# Substitutions in a minibinder against 3-alpha-hydroxysteroid dehydrogenase

The starting design was a 64-residue minibinder that laid two helices against 3-alpha-hydroxysteroid dehydrogenase/carbonyl reductase from Comamonas testosteroni. All structures and binding effects described here were computed, not measured.

Target sequence: SIIVISGCATGIGAATRKVLEAAGHQIVGIDIRDAEVIADLSTAEGRKQAIADVLAKCSKGMDGLVLCAGLGPQTKVLGNVVSVNYFGATELMDAFLPALKKGHQPAAVVISSVASAHLAFDKNPLALALEAGEEAKARAIVEHAGEQGGNLAYAGSKNALTVAVRKRAAAWGEAGVRLNTIAPGATETPLLQAGLQDPRYGESIAKFVPPMGRRAEPSEMASVIAFLMSPAASYVHGAQIVIDGGIDAVMRPTQF

Starting binder: SEEVERARKVYLEYKEAVKKFGEFVAEEHAKDPDSEEVQEAGMLLSEAMVNLQILKDQYEEAKQ

A model of the two together, with the target as the first chain:
């Protein structure tokens, strides 16, 4: 059983690789380093190269796809956030569907974000450009958005990505391939713990701590991904699973 | 009203905190752009920016 993982070298992707390898799956990873396929998903050429190289390694088909590659709002070149988060996922999904159709109990999981739910798609400045495949236009929008560019790039790309997955549900279902997203919250790190002790902002930011009283470990995200990839999730399709320790429910109790 | 002023204070205080936290994340990113820990801090910053928009919407609603 062969599963392709983008963003496999670090974070959620690395944790997912460990869980799926322990379950007996062979992994073909995509990342800028430390992967079976080395590729830069921020460019059209890098995505094209990644697709060709992965398909060459999956000649008998592909049994699963986990798209973890992503860039955050802090990224210096904001257009790359849009390119990696949206096109680095949608282009790979579309290109790999024929191979997934040949797989054994095929499924795909796409890593979105809780940020995707907090922006209405009809209010997302990136929505039309991203759906039309107008990458240069989408990049320009975030690069000229000023102070809000980082959040627009991140939340806007993840919002459009979740919608793109939902809009593919009918076709992927007809193809026999389940397709879902997860919407993770932030994970705990020593850097984050130290940063939140800063009296200028730490108390205010920490006020919105998840009701579980802690942030997740990457392995907790990987466990849900493994569930979604498994036969136990056989009727889960076109769904977004929020994995944030309860913060979205507290912030938006009447929306889902 | 008292409720409008409370909502305004909460929004503006959080806005300042999000700005300062964003500066922290940007500084750490400049030191090590490939850091997993910086990436996770960026995800929390995104959550904070979403929370800020929610507080802004609540303040605008209270003014009506």
């Amino acid at each position: 059983s062969i599963i392709v993982i983008s963003g496999c070298a670090t974070g959620i992707g690395a944790a997912t690789r460990k869980v799926l390898e322990a379950a007996g799956h062979q992994i073909v990873g995509i990342d800028i380093r430390d992967a079976e396929v080395i590729a830069d998903l921020s460019t059209a050429e890098g995505r094209k190269q990644a697709i060709a190289d992965v398909l060459a390694k999956c000649s008998k088909g592909m049994d699963g796809l986990v798209l973890c590659a992503g860039l955050g709002p802090q990224t210096k070149v904001l257009g790359n956030v849009v390119s990696v988060n949206y096109f680095g996922a949608t282009e790979l999904m579309d290109a790999f569907l024929p191979a997934l159709k040949k797989g054994h109990q095929p499924a795909a999981v796409v890593i979105s974000s809780v940020a995707s739910a907090h922006l209405a798609f009809d209010k997302n400045p990136l929505a039309l450009a991203l759906e039309a495949g107008e990458e240069a236009k989408a990049r320009a929008i975030v690069e000229h958005a000023g102070e809000q560019g980082g959040n627009l790039a991140y939340a806007g790309s993840k919002n459009a990505l979740t919608v793109a997955v939902r809009k593919r549900a009918a076709a992927w279902g007809e193809a026999g391939v389940r397709l879902n997203t997860i919407a993770p919250g932030a994970t705990e790190t020593p850097l984050l713990q130290a940063g939140l002790q800063d009296p200028r902002y730490g108390e205010s930011i920490a006020k919105f701590v998840p009701p579980m009283g802690r942030r997740a470990e990457p392995s907790e995200m990987a466990s849900v991904i493994a569930f979604l990839m498994s036969p136990a999730a056989s009727y889960v399709h076109g769904a977004q699973i929020v994995i944030d320790g309860g913060i979205d429910a507290v912030m938006r109790p009447t929306q889902f | 009203s008292e409720e409008v002023e409370r909502a305004r204070k909460v929004y503006l205080e959080y806005k300042e905190a999000v700005k300062k936290f964003g500066e922290f994340v940007a500084e750490e990113h400049a030191k090590d752009p490939d850091s997993e820990e910086v990436q996770e801090a960026g995800m929390l910053l995104s959550e904070a920016m979403v929370n800020l928009q929610i507080l802004k919407d609540q303040y605008e609603e209270a003014k009506q």

On the binder's first helix, Y14, F21 and F24 rested on a largely hydrophobic stretch of the target, including L191, L192, Y201, I205 and F208. On the second, L44 shared that surface, E40 hydrogen-bonded to the target's T187, and V50 and I54 reached its H118 and M251. Below, positions up to 64 are the binder's, and higher numbers are the target's.

1. K19R and E28Q changed a lysine with no lasting target contact and a glutamate lying against L191. Predicted affinity stayed about level, and the starting design remained the current lead. R19 found no steady partner and Q28 still touched L191, suggesting that this contact did not need a charge.

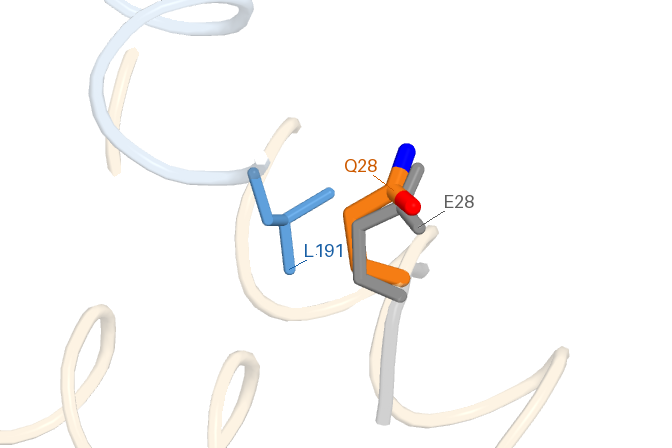
E28Q beside the target's L191, with the old side chain in gray, the new one in orange and the target in blue. The close-ups each come from a single predicted structure, whose polar contacts are dashed; a bond that most other predictions lack is treated as absent in the text.

2. F24W and H29Y enlarged two rings, the first touching L191, G195 and Y201, the second Q74 and T75. The modelled interface improved, making this mutant the current lead. Both kept their neighbours, while W24 added L192, Y29 added K76, and the binder's E37 gained a hydrogen bond to the L191 backbone. Either larger ring may have helped by burying more surface.

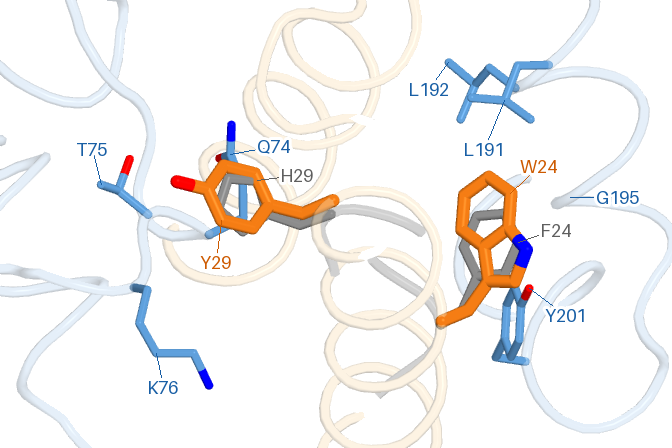
F24W and H29Y among the target's Q74, T75, K76, L191, L192 and Y201.

3. E37Y replaced that glutamate, which lay on T189 and L191, and M43Y replaced a methionine against Y154 and A186. Computed binding went up, and both were carried forward. Y37 lost the backbone bond but covered T189, P190 and L191, while Y43 met G72 and Y154 and hydrogen-bonded to the G70 backbone. A ring plausibly suited proline and leucine better than a carboxylate did, though neither substitution was tested alone.

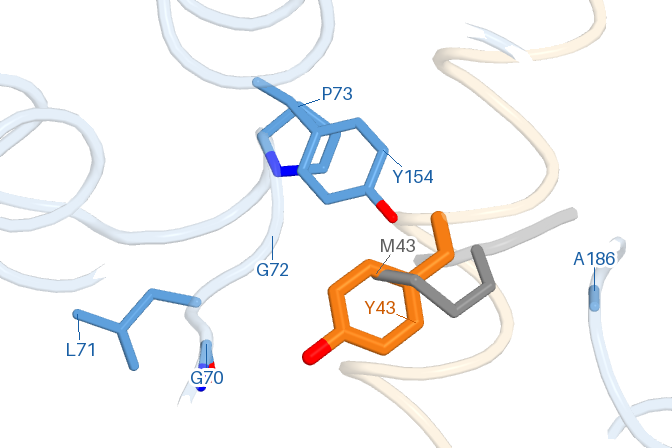
M43Y with the target's G70, G72, Y154 and A186.

4. W24V shrank the tryptophan spanning L191, L192, G195, Y201 and I205. E47W enlarged a glutamate that touched V114 and G185 and bonded to the A186 backbone. Predicted affinity decreased sharply, and the pair was dropped. The binder could not be placed reliably, so lost packing at 24 and crowding at 47 were only possible explanations.

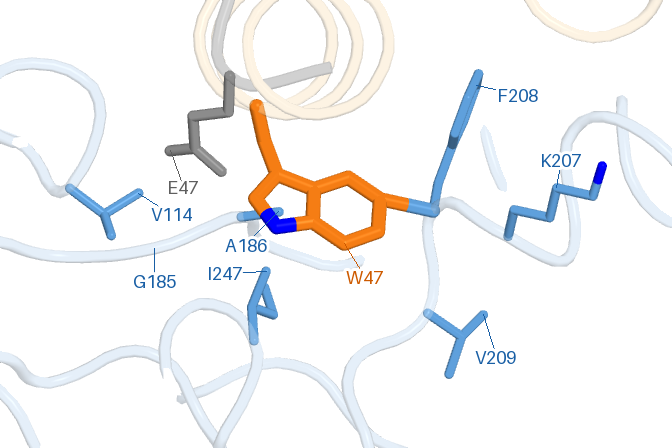
E47W near the target's V114, G185, A186 and F208.

5. A17T altered an alanine facing S204, K207 and F208, and E23I a glutamate on Y201. This mutant was expected to be a weaker binder and was set aside. Both positions kept their partners, but the binder's E13 lost a salt bridge to K207. Two beta-branched residues may have suited the helix less well, although the contacts gave no firm explanation.

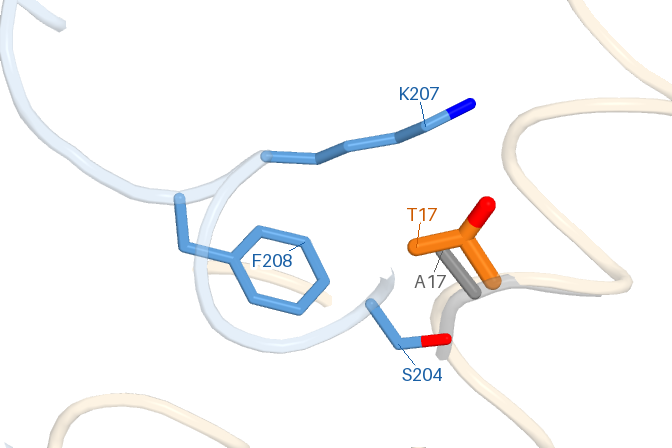
A17T next to the target's S204, K207 and F208.

6. A17Y put a ring at the same alanine, while I54T shortened an isoleucine touching H118, M251 and R252. The modelled interface deteriorated severely, leaving the current lead in place. No dependable structure emerged. Tyrosine may have been too large at 17, or threonine too small and polar at 54.

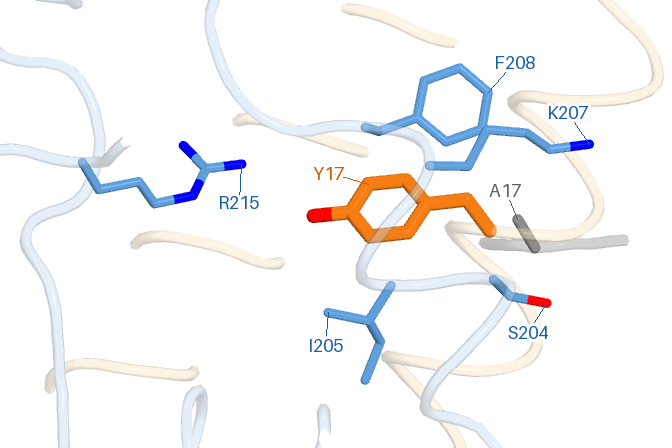
A17Y with the target's S204, I205, K207 and F208.

7. Y43A removed the ring contacting G70, G72 and Y154, and N51H replaced an asparagine that hydrogen-bonded to H118 and touched M251. Computed binding hardly moved, and neither was kept. A43 still reached Y154, while H51 preserved the asparagine's contacts and added packing against H118. Either the tyrosine contributed little or gains elsewhere offset its loss.

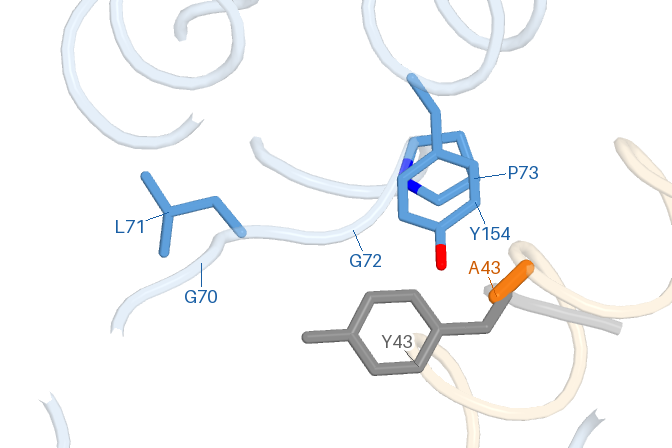
Y43A alongside the target's G70, G72 and Y154.

8. Y29I exchanged a tyrosine that lay on Q74 and bonded to the K76 backbone. L44R exchanged a leucine surrounded by A186, L192, F208 and R215. The pair was predicted to destabilize the complex greatly and was discarded. With no trustworthy placement, the cause was uncertain, but a positive charge among hydrophobic residues and beside R215 would probably be costly.

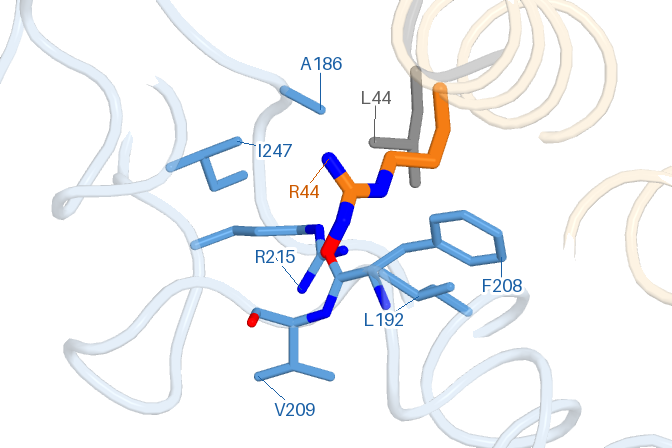
L44R amid the target's A186, L192, F208 and R215.

9. Y29E changed that tyrosine again, and E40N shortened a glutamate that touched A186 and T189 and hydrogen-bonded to the backbone and side chain of T187. Predicted affinity was essentially unchanged, so the current lead stood. E29 still touched Q74, and N40 retained the bonds to T187. Hydrogen bonding therefore seemed more important than charge at 40.

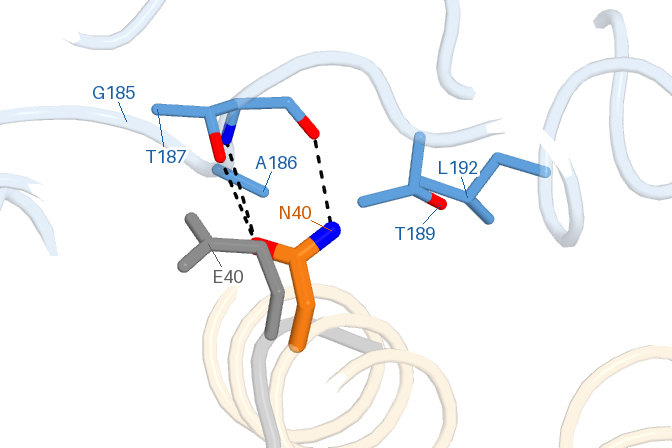
E40N by the target's A186, T187 and T189.

10. Y43M restored methionine in place of the ring at G70, G72 and Y154, and N51Q lengthened the asparagine beside H118 and M251. Predicted affinity increased, and this became the current lead. M43 gave up the G70 bond but held G72 and Y154. Q51 kept the asparagine's contacts and also packed against H118, while the binder's Q39 gained a hydrogen bond to T75. Flexibility at 43 or extra reach at 51 could have been responsible.

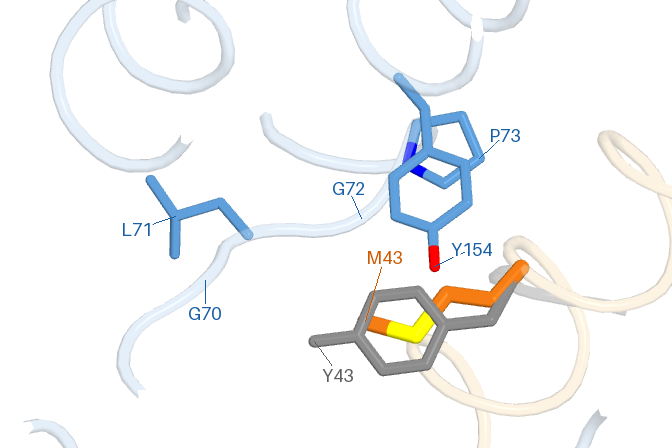
Y43M with the target's G70, G72, P73 and Y154.

11. E23I again replaced the glutamate on Y201, this time with W24Y at the tryptophan covering L191, L192, G195, Y201 and I205. The modelled interface was about as good as before, and neither was adopted. I23 stayed on Y201. Y24 lost L192 but hydrogen-bonded to the backbones of L191 and G195, perhaps an even trade.

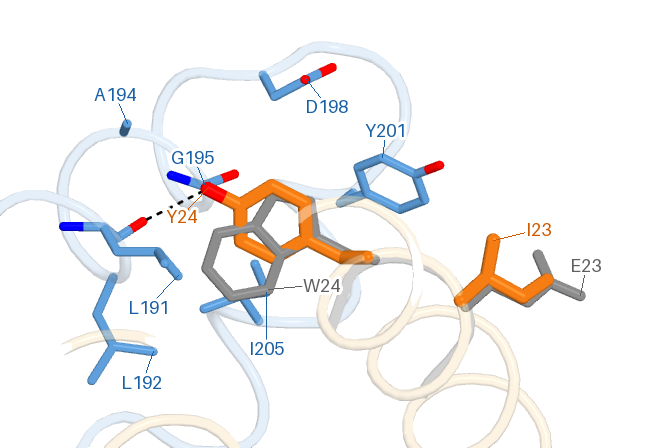
W24Y and E23I around the target's L191, L192, G195, Y201 and I205.

12. A41W and L55W introduced tryptophans at an alanine that grazed L192 and a leucine resting on M251. Computed binding went down steeply, and the mutant was rejected. W41 met L191 and W55 stayed on M251, but the binder's F21 and W24 both lost L192. The added bulk probably displaced the first helix from its hydrophobic seat.

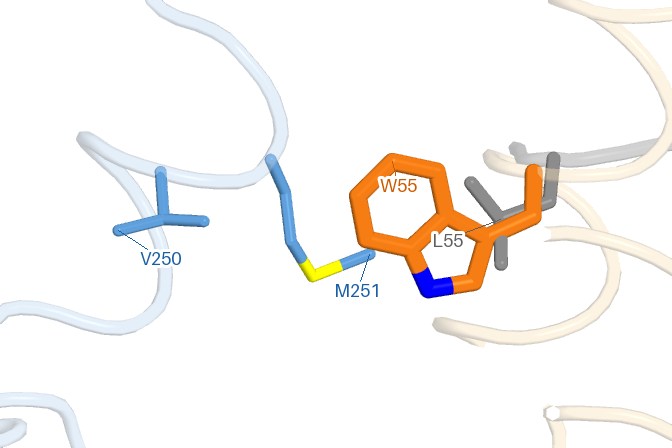
L55W beside the target's V250 and M251.

13. A17F and L55Y placed rings at the alanine facing S204, K207 and F208 and the leucine on M251. The result was expected to be a much weaker binder and went no further. F17 touched I205 and F208, and Y55 kept M251. However, the binder's V18 and F21 lost F208, and W24 lost L192, again suggesting that extra volume had disturbed existing packing.

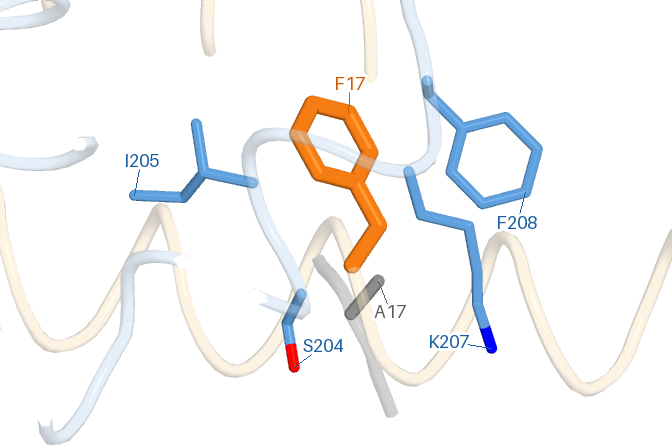
A17F near the target's S204, I205, K207 and F208.

14. V25L and L45M changed a valine against Q74 and a leucine that only brushed it. Predicted affinity held steady, and the current lead was retained. L25 remained on Q74, while M45 made no persistent contact. These apparently peripheral sites tolerated conservative hydrophobic changes.

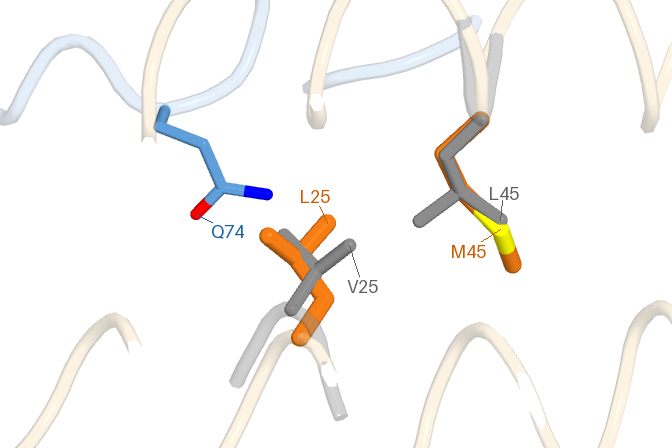
V25L and L45M with the target's Q74.

15. M49E put a charge where methionine touched N151, and Q51Y replaced the glutamine engaging H118 and M251. The modelled interface deteriorated, so both were dropped. E49 kept N151, whereas Y51 left H118, lay against I247, D248 and M251, and hydrogen-bonded to D248. The binder's Q58 also lost its bond to the M251 backbone. The new contacts may not have repaid those losses, or the charge may have been unwelcome.

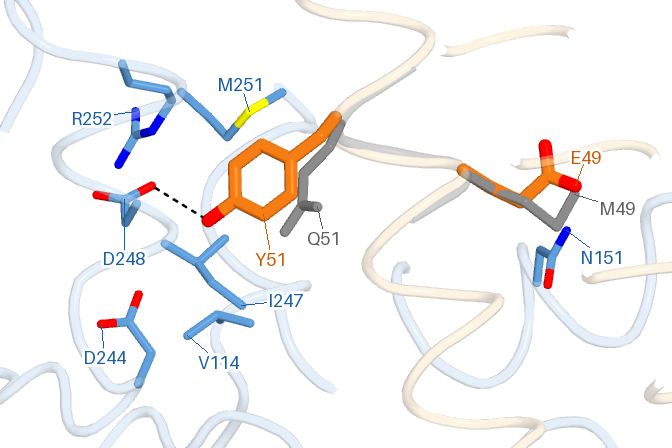
Q51Y and M49E among the target's N151, I247, D248 and M251.

16. V25N made the residue on Q74 polar, and E40Y replaced the glutamate bonded to T187. Computed binding went down, and the current lead stayed. N25 formed a hydrogen bond to Q74, but Y40 touched only T189. Losing the T187 bonds was a plausible cause, since asparagine had preserved them and been tolerated.

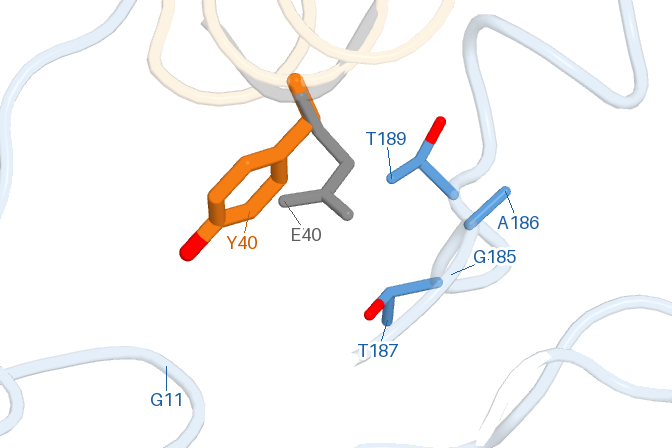
E40Y next to the target's A186, T187 and T189.

17. E28Q neutralized the glutamate on L191, and A41G removed the methyl group that skimmed L192. Together they were predicted to destabilize the complex severely and were not kept. No reliable binding arrangement was found. Because E28Q had been tolerated in the first mutant, suspicion fell on glycine, which tends to loosen helices.

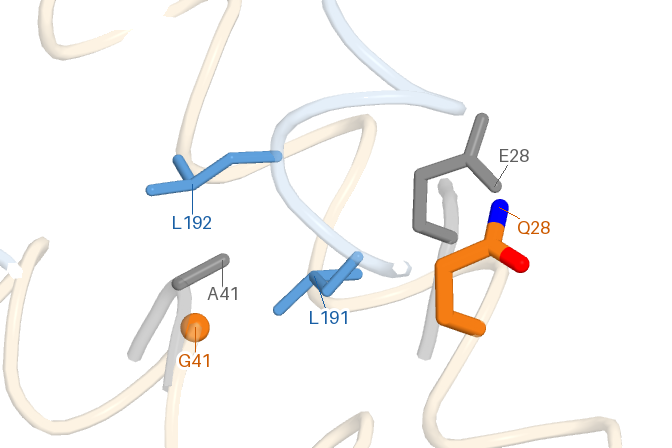
E28Q and A41G by the target's L191 and L192.

The best design was mutant 10, which differed from the start by F24W, H29Y, E37Y and N51Q. It was predicted to bind far better than the starting design, and its interface was modelled with confidence.

Final binder: SEEVERARKVYLEYKEAVKKFGEWVAEEYAKDPDSEYVQEAGMLLSEAMVQLQILKDQYEEAKQ

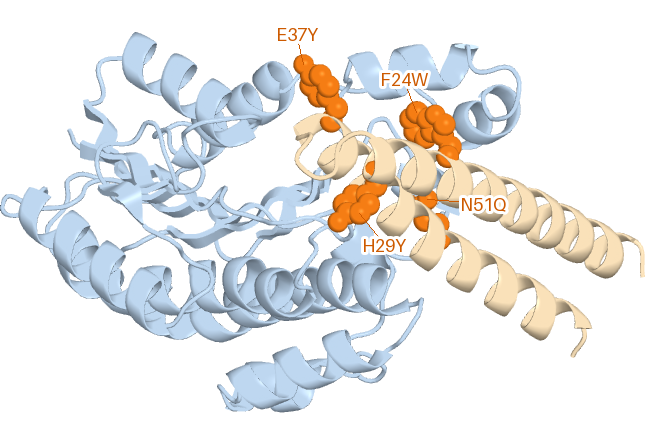
The whole final complex, with the target pale blue, the binder pale orange and the side chains that differ from the start as orange spheres.

Overall, the predictions favored broad hydrophobic coverage of the target from P190 to F208, supplied by aromatic rings at binder positions 21, 24 and 37 and leucine at 44. They also favored polar side chains able to hydrogen-bond to T187 from position 40 and to H118 from position 51. Methionine sufficed at 43, and position 29 accepted more than one kind of chemistry.

Since substitutions came in pairs, the cautions remained inferences. The predictions favored keeping alanine at 17 and 41, and avoiding large rings at 47 and 55, a positive charge at 44, smaller residues at 24 and 54, and glycine within the second helix.